Engineer: The target is Armadillo segment polarity protein from Strongyloidea, possibly a single domain. The site is a group of helices and nearby loops, and the binder is an antibody Fv.

Target: MFLCKTHKLLIFFISENNAIIRLINAYNRQDCSTIFVQEQIVTVLSRLAARRYEEALVSQGAVPMLLEMLTVTDTQHSDYCRRIRYKAAVCIGTLAATGVGLKALYVNQGNSGVYVTPKTIQSCCRRNL

Starting design: VH: DVQLVESGGGLVQPGGSRKLSCAASGFTLSSYYMHWVRQAPEKGLEWVAYILRNSSVTYYADTVKGRFTISRDNPKNTLFLQMTSLRSEDTAMYYCARVPREPGAFPYLMEVWGAGTTVTVSS VL: DIQLTQSPASLAVSLGQRVTISCRASESVTLADNIYLQWYQQKPGQPPKLLIYAASNLESGVPARFSGSGSGTDFSLNIHPVEEDDIAMYFCQQTKNFPLTFGGGTKLEIK

The predicted pose of the binder on its target:
Amino acid sequence: MFLCKTHKLLIFFISENNAIIRLINAYNRQDCSTIFVQEQIVTVLSRLAARRYEEALVSQGAVPMLLEMLTVTDTQHSDYCRRIRYKAAVCIGTLAATGVGLKALYVNQGNSGVYVTPKTIQSCCRRNL
Amino acid sequence: DVQLVESGGGLVQPGGSRKLSCAASGFTLSSYYMHWVRQAPEKGLEWVAYILRNSSVTYYADTVKGRFTISRDNPKNTLFLQMTSLRSEDTAMYYCARVPREPGAFPYLMEVWGAGTTVTVSS
Amino acid sequence: DIQLTQSPASLAVSLGQRVTISCRASESVTLADNIYLQWYQQKPGQPPKLLIYAASNLESGVPARFSGSGSGTDFSLNIHPVEEDDIAMYFCQQTKNFPLTFGGGTKLEIK
């Protein structure tokens, strides 16, 4: 399923139980979570969000990971980071259009960090394209 | 031996400010999501703030939003809570808490707690 | 906000007896197949300690005499047999929705 040691992520069976949680665990492991692997993860999760897996993404803990990906930076891999930020923003926007996703995104006003609302997510997507 | 130690509490006047520290030892703070939780003397536990591993994503309880700031200095292995415009209802024991490294479906779980530091807001 | 109501607020039991502490949520704390309800123990003068997560999973190092059950909105923490070391406050917590919330606590004493 995954080839973390080679900095590649190969996903053949997304329909397997626990596929979402395995991607989230790969993101959280330091020996696997390169910029290249992160882009593969967010690409798959965005496709799942578009295919009515929003509840599964939220229930299996994807929201904190997606929020971190909104601000990922690496001067050596700026093009990858821009694509990761874009795909994370699109994925979050899809989640935010649902009741379960919006509750998980919890609005946080008055901070210098990412302020997550449907409107803010749409603006983030436009700027990062 | 994983340990969290809070400091910076004490007596402060209403409207005052206080910066709490949470020093982590036995683990690398930058790998973990973190919380602040408080407990008033005659009340239960109240979640205060949550921070992801990078400092740019934070969540706050409505009761502290706009007045408190959670932050982290990962190179120094330290979490902070900057409190301003303090009110008597902010009087509490303040705890930091660590989320599991691989949280799975439970990214808000509070597996390890510090010993706490007391903030007393009194005239 | 999801409110958690614990009962009883306090109780005193003899050593060796069974204790059941109830936690009722104002709305379901289950999403898909996951239950977002935890139990914490707070001994006098100490911080809270995680006992049970996801309603029924014992945290590492927690004695088997602790158990949890429930689903939807109704949950229970069970202690049997009660030992002197169990004198503490007990709190339930939900992590399904922000703000994260705790129950009001249940004080356990030994007669």
């Amino acid at each position: 399923m995954f080839l973390c040691k080679t900095h590649k992520l190969l996903i053949f069976f997304i329909s397997e139980n626990n596929a979402i949680i395995r991607l989230i665990n790969a993101y959280n492991r330091q020996d696997c979570s390169t910029i290249f692997v992160q882009e593969q993860i967010v690409t798959v999760l965005s496709r799942l969000a578009a295919r009515r897996y929003e509840e599964a993404l939220v229930s299996q803990g994807a929201v904190p990971m997606l929020l971190e990906m909104l601000t990922v930076t690496d001067t050596q891999h700026s093009d990858y980071c821009r694509r990761i930020r874009y795909k994370a923003a699109v994925c979050i926007g899809t989640l935010a259009a649902t009741g379960v996703g919006l509750k998980a995104l919890y609005v946080n006003q008055g901070n210098s960090g990412v302020y997550v609302t449907p409107k803010t997510i749409q603006s983030c997507c436009r700027r990062n394209l | 031996d994983v340990q969290l130690v809070e400091s910076g509490g004490g007596l402060v006047q209403p409207g005052g400010s206080r910066k709490l520290s949470c020093a982590a030892s036995g683990f690398t703070l930058s790998s973990y999501y973190m919380h602040w939780v408080r407990q008033a003397p005659e009340k239960g536990l109240e979640w205060v703030a949550y921070i992801l591993r990078n400092s740019s994503v934070t969540y706050y309880a409505d009761t502290v939003k706009g007045r408190f700031t959670i932050s982290r200095d990962n190179p120094k292995n330290t979490l902070f809570l900057q409190m301003t415009s303090l009110r008597s209802e902010d009087t509490a024991m303040y705890y930091c808490a660590r989320v599991p490294r691989e949280p799975g479906a439970f990214p808000y779980l509070m597996e390890v707690w510090g010993a706490g530091t007391t903030v007393t807001v009194s005239s | 906000d999801i409110q958690l109501t614990q009962s009883p607020a306090s109780l005193a039991v003899s050593l060796g007896q069974r204790v059941t502490i109830s936690c009722r949520a104002s709305e379901s704390v289950t999403l898909a197949d996951n239950i977002y309800l935890q139990w914490y123990q707070q001994k006098p003068g100490q911080p809270p300690k995680l006992l049970i997560y996801a309603a029924s999973n014992l945290e590492s190092g927690v004695p088997a005499r602790f158990s949890g059950s429930g689903s939807g909105t109704d949950f229970s923490l069970n202690i049997h047999p009660v030992e002197e070391d169990d004198i503490a406050m007990y709190f339930c917590q939900q992590t399904k929705n922000f703000p994260l919330t705790f129950g009001g606590g249940t004080k356990l004493e030994i007669k």

Analyst: All structures and binding effects here are computed, not measured. Binder residues carry HC (heavy chain) or LC (light chain) and are numbered sequentially along each chain; unmarked residues are the target's. Initially, HC CDR2 covers P64, L67, E68 and T71, HC CDR3 reaches Q30 and Q60, and LC CDR1 surrounds S59. Each variant is built on and compared with the template, the best design so far.

Engineer: HC Y50 grazes P64, and HC S56 hydrogen-bonds to T71 and V114. Is HC Y50L + HC S56Y likely to hurt binding?

Analyst: Yes, predicted binding falls sharply, and no reliable pose emerges. Tyrosine may be too bulky beside T71, though either swap could be responsible.

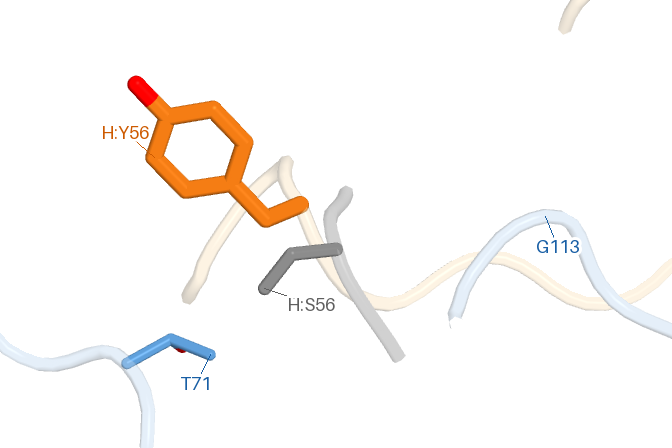
HC S56Y beside T71 and G113, with the old side chain gray, the new one orange and target residues blue. These views use one predicted model apiece and draw its polar contacts as dashes; the text follows the consensus of the predictions, so the two can differ.

Engineer: HC S55 has no steady contact, while HC T58 hydrogen-bonds to N108. True or false: HC S55G + HC T58A changes binding very little.

Analyst: False; predicted binding improves, and this becomes the template. HC A58 only brushes N108, and HC S56 loses its T71 hydrogen bond. The contacts don't explain the gain; smaller residues may let CDR2 settle more comfortably.

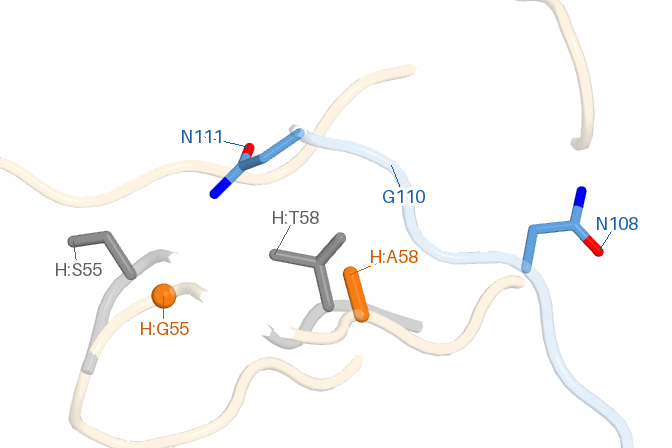
HC S55G + HC T58A with N108, G110 and N111.

Engineer: HC A58 brushes N108, and LC A32 grazes E55 and S59. Describe how HC A58T + LC A32G binds.

Analyst: Far more weakly than the template, by prediction. Both new residues make only glancing contact. HC G104 gains a backbone bond to N25, but LC L31 leaves V58. Threonine doesn't recover its N108 bonds, and glycine may loosen LC CDR1.

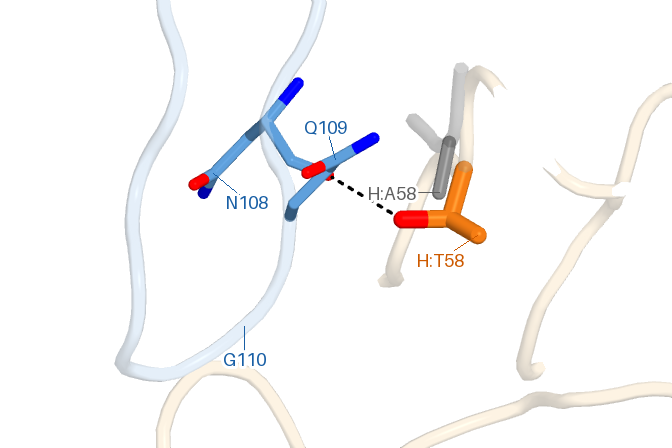
HC A58T near N108, Q109 and G110.

Engineer: LC E27 makes no lasting contact, and LC N97 skims K103. Would LC E27D + LC N97T hurt?

Analyst: No, predicted binding stays about the same, so the template stands. Neither new residue holds a contact, suggesting both positions are peripheral.

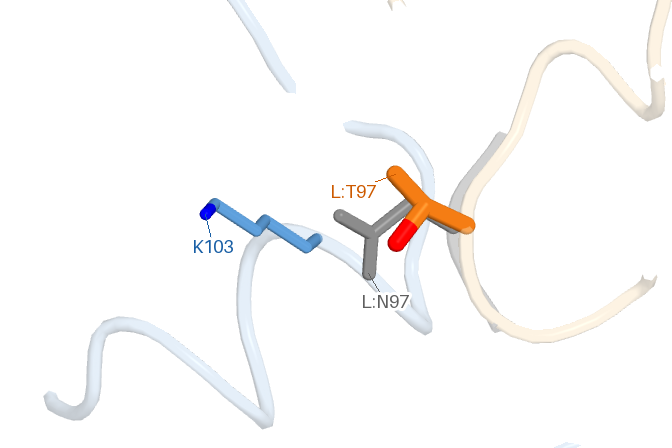
LC N97T with K103.

Engineer: HC R101 rests against Q30, and LC F98 grazes K103, A104 and V107. True or false: HC R101T + LC F98I makes little difference.

Analyst: False; modelled binding deteriorates greatly. HC T101 bonds to N28 through its backbone, and HC R53 gains Y27, but LC I98 has no steady contact. Losing the aromatic ring may outweigh those gains, though neither swap is isolated.

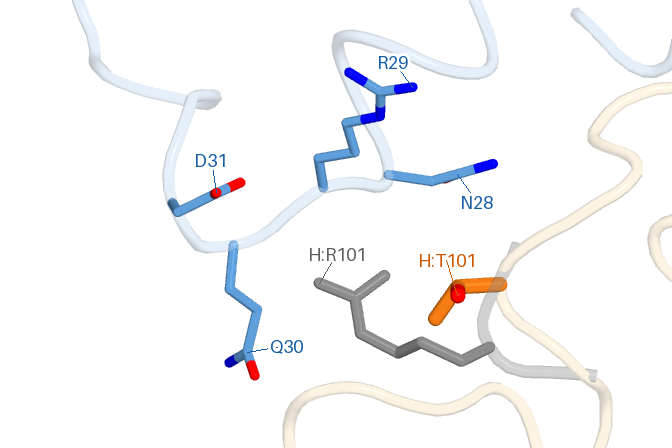
HC R101T near N28, R29 and Q30.

Engineer: HC G55 has no steady partner, while LC L31 nestles among E55, V58, S59 and V100. How does HC G55F + LC L31I compare?

Analyst: It is predicted to bind much more weakly. HC F55 meets E68, but LC I31 keeps only S59, and HC V57 trades L67 for V107. Isoleucine's earlier branching may fit the patch poorly, or phenylalanine may displace CDR2.

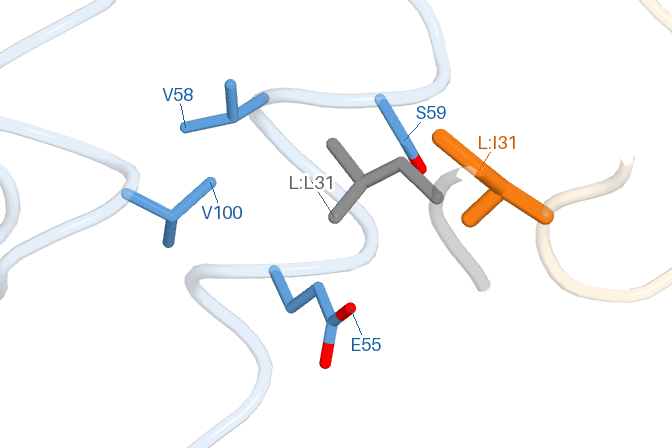
LC L31I among E55, V58, S59 and V100.

Engineer: In CDR3, HC R101 lies against Q30, and HC G104 skims I21, I24, N25, Q60 and G61. Is HC R101Q + HC G104A likely to hurt?

Analyst: No, it is predicted to help, and it becomes the template. HC A104 presses against I21 and I24, its backbone bonding to N25. HC Q101 only grazes N28 and Q30, but HC S31, HC Y33 and HC R53 gain hydrogen bonds to Q30, N28 and Y27, respectively. The methyl plausibly fills a hydrophobic hollow, while glutamine may give its neighbors room.

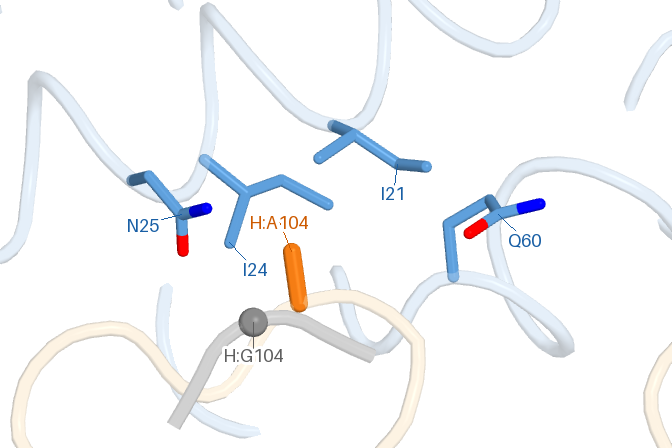
HC G104A with I21, I24, N25 and Q60.

Engineer: HC S31 hydrogen-bonds to Q30; HC A105 touches I21 and pairs backbones with Q60. True or false: HC S31N + HC A105G changes little.

Analyst: False; predicted binding deteriorates. HC N31 touches Q30 without the bond, HC G105 keeps Q60 but loses I21, and HC Y33 and HC R53 lose bonds to N28. Both polar and hydrophobic losses probably contribute.

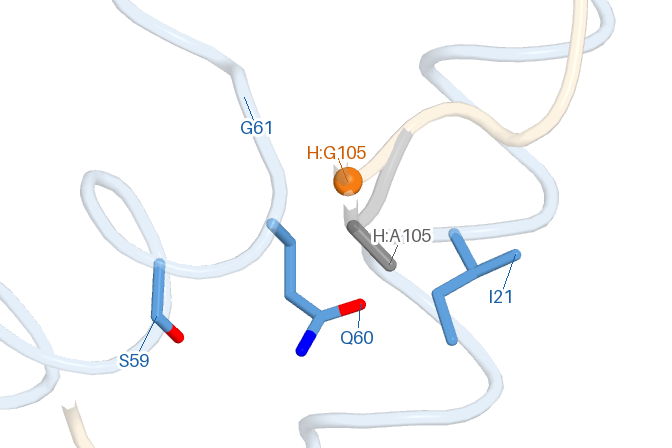
HC A105G near I21, S59, Q60 and G61.

Engineer: HC P103 sits against N28, and LC N34 hydrogen-bonds to the side chain and backbone of S59. Describe how HC P103V + LC N34V binds.

Analyst: Modelled binding is weaker than the template's. HC V103 gains a backbone bond to N25, but LC V34 barely reaches S59. Valine's side chain cannot hydrogen-bond, which may explain the loss.

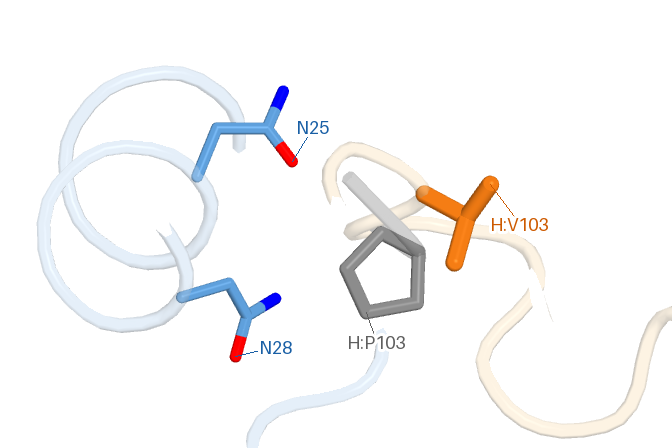
HC P103V beside N25 and N28.

Engineer: LC Y36 also bonds to the side chain and backbone of S59. With the same swap at the proline beside N28, would HC P103V + LC Y36H hurt?

Analyst: No, expected binding is about unchanged, and the template stays. HC V103 again bonds to N25, and LC H36 keeps a hydrogen bond to S59. Valine looks tolerable in HC CDR3, which points toward LC N34V as the previous variant's problem.

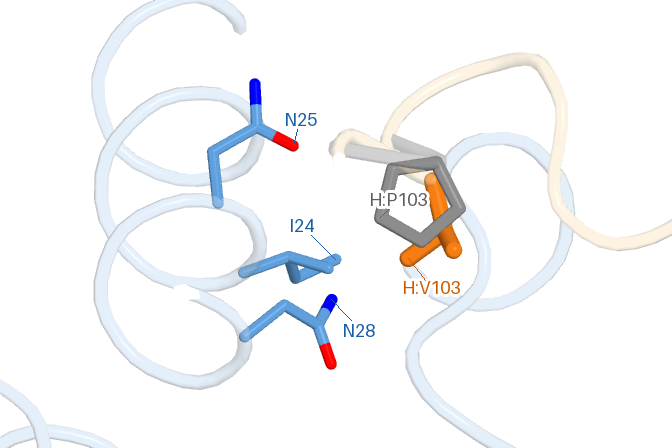
HC P103V with I24, N25 and N28.

Engineer: HC A58 grazes N108 and S112, while HC A104 contacts I21, I24 and N25. True or false: HC A58T + HC A104G hardly alters binding.

Analyst: False; computed binding drops steeply. HC T58 makes only light contacts, and HC G104 keeps the N25 bond but loses both isoleucines. That suggests the methyl matters, although threonine may share the blame.

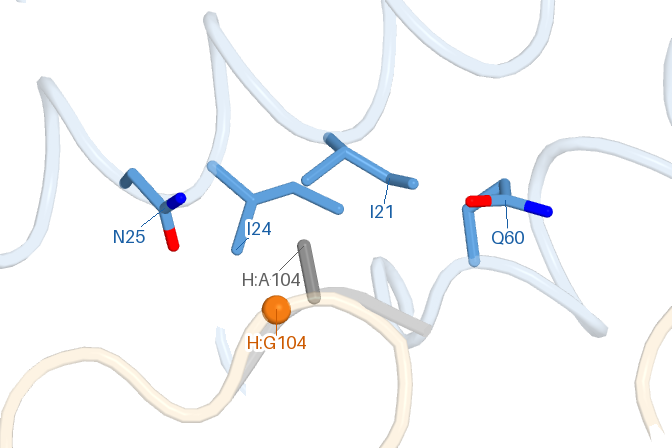
HC A104G with I21, I24, N25 and Q60.

Engineer: With HC S31 bonded to Q30 and HC A58 skimming N108 and S112, how does HC S31G + HC A58T compare?

Analyst: It is expected to bind more weakly. HC G31 scarcely meets Q30, HC T58 brushes V107 through Q109, and HC Y59 loses L105. Glycine lacks serine's hydroxyl, and threonine may disturb the fit against the target loop.

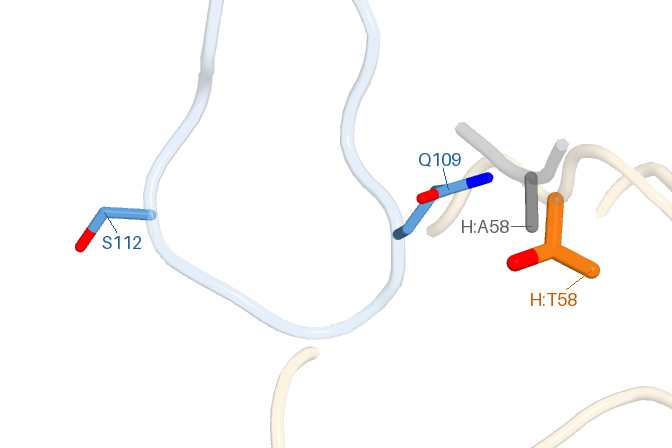
HC A58T near Q109 and S112.

Engineer: HC S31 bonds to Q30, and HC Y108 leans on P64. Is HC S31T + HC Y108Q likely to hurt?

Analyst: Yes, the predicted loss is large. HC T31 touches Q30 without bonding, HC Q108 only grazes P64, and HC Y33 loses its N28 bond. An aromatic face probably suits that proline better than an amide, though both swaps may contribute.

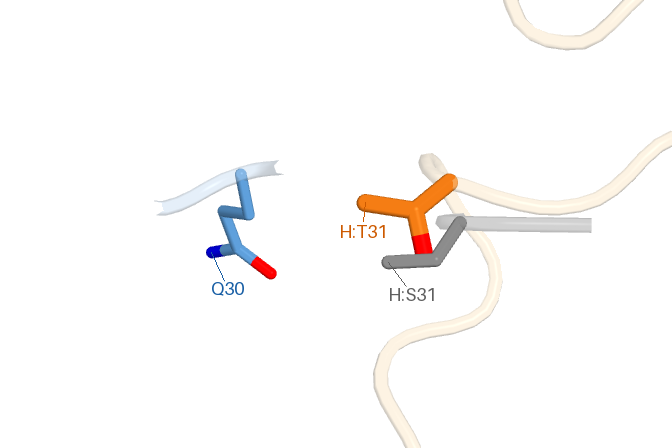
HC S31T beside Q30.

Engineer: HC R53 forms a salt bridge with E68 and hydrogen-bonds to Y27 and N28; HC V57 touches L67. True or false: HC R53Y + HC V57F has little effect.

Analyst: False; predicted binding is far worse, with no dependable pose. Tyrosine cannot replace the positive charge, and phenylalanine may crowd L67.

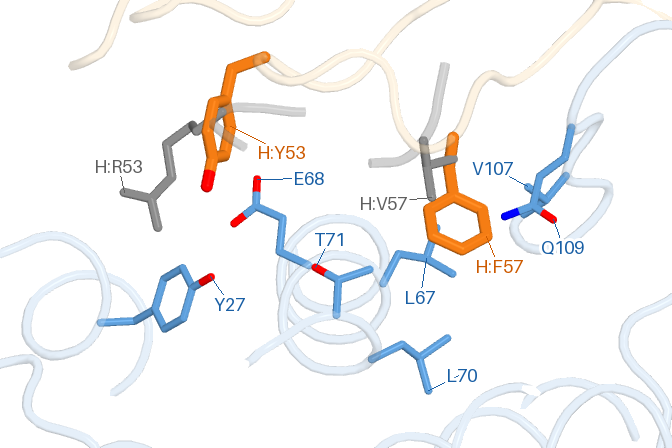
HC R53Y + HC V57F with Y27, L67, E68 and T71.

Engineer: HC N54 hydrogen-bonds to T71, and HC A104 contacts I21, I24 and N25. Describe how HC N54W + HC A104S binds.

Analyst: Much more weakly in the model. The pose shifts: HC W54 lies against E68, HC S104 keeps only faint contacts, and HC Y33 loses its E68 bond. Tryptophan's bulk may force the move, while a hydroxyl probably suits the isoleucines poorly.

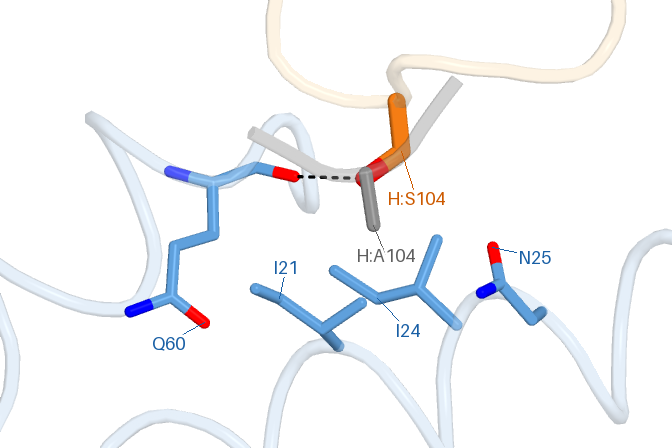
HC A104S with I21, I24, N25 and Q60.

Engineer: HC L52 fits against P64, L67 and E68, and LC N34 bonds to S59. Would HC L52I + LC N34D hurt?

Analyst: Yes, predicted binding suffers badly, leaving no trustworthy pose. Altered branching may spoil the fit against the helix, or aspartate may be repelled by E55.

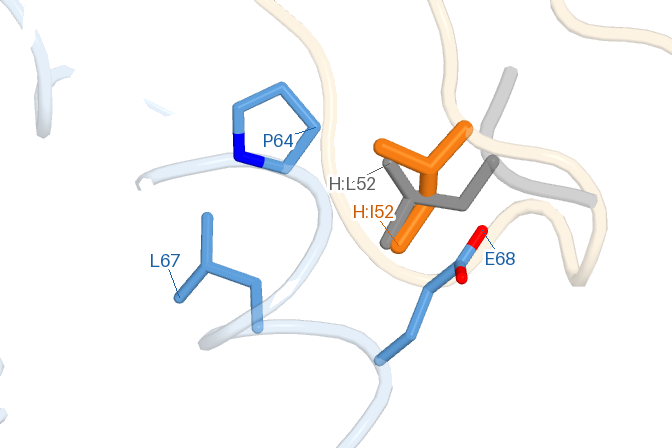
HC L52I beside P64, L67 and E68.

Engineer: HC L52 holds that same patch, and LC A32 touches E55. True or false: HC L52D + LC A32V changes binding very little.

Analyst: False; computed binding deteriorates severely, again without a credible pose. Aspartate would put negative charge beside E68 and hydrophobic L67. Both variants here suggest a preference for leucine, though neither isolates it.

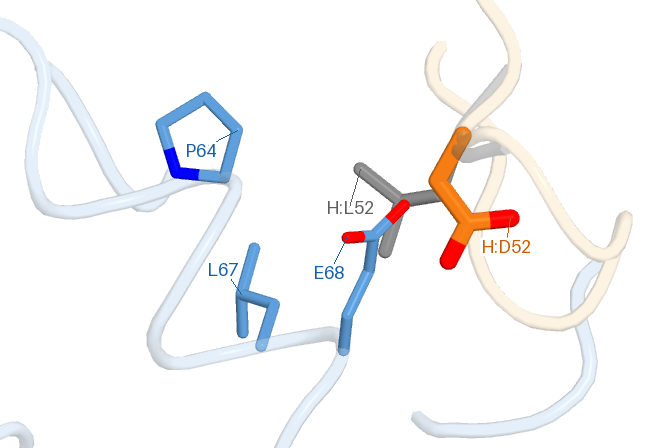
HC L52D, laid onto the template's pose, with P64, L67 and E68.

Engineer: Which design is best overall?

Analyst: The one carrying HC S55G + HC T58A + HC R101Q + HC G104A. It is predicted to bind far better than the start, with a confidently modelled interface.

Final design: VH: DVQLVESGGGLVQPGGSRKLSCAASGFTLSSYYMHWVRQAPEKGLEWVAYILRNGSVAYYADTVKGRFTISRDNPKNTLFLQMTSLRSEDTAMYYCARVPQEPAAFPYLMEVWGAGTTVTVSS VL: DIQLTQSPASLAVSLGQRVTISCRASESVTLADNIYLQWYQQKPGQPPKLLIYAASNLESGVPARFSGSGSGTDFSLNIHPVEEDDIAMYFCQQTKNFPLTFGGGTKLEIK

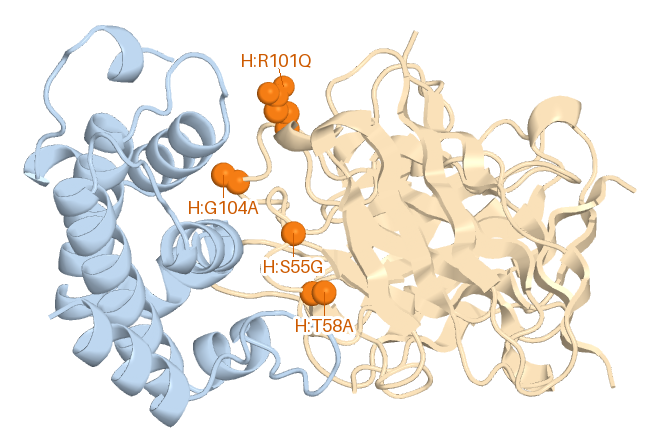
The final complex, target pale blue and binder pale orange, with side chains that differ from the start as orange spheres.

Engineer: What does this target want from a binder?

Analyst: The predictions favor a snug fit on the helix from P64 to T71: leucine at HC 52, aromatic rings at HC 33 and HC 108, arginine at HC 53 for E68, and asparagine at HC 54 for T71. Alanines at HC 104 and HC 105 suit the isoleucine patch around I21, while HC S31 bonds to Q30 and HC E102 pairs with R29. Around S59, the preference is for leucine at LC 31 and neutral hydrogen-bonding side chains at LC 34 and LC 36. HC W47, HC Y59 and LC F98 supply aromatic contact with Y106.

The predictions also favor keeping HC 55 and HC 58 small, and avoiding new aromatic bulk from HC 53 to HC 57, negative charge near E68, and glycine in place of contacting alanines. Because the swaps come in pairs, each single-position preference remains an inference.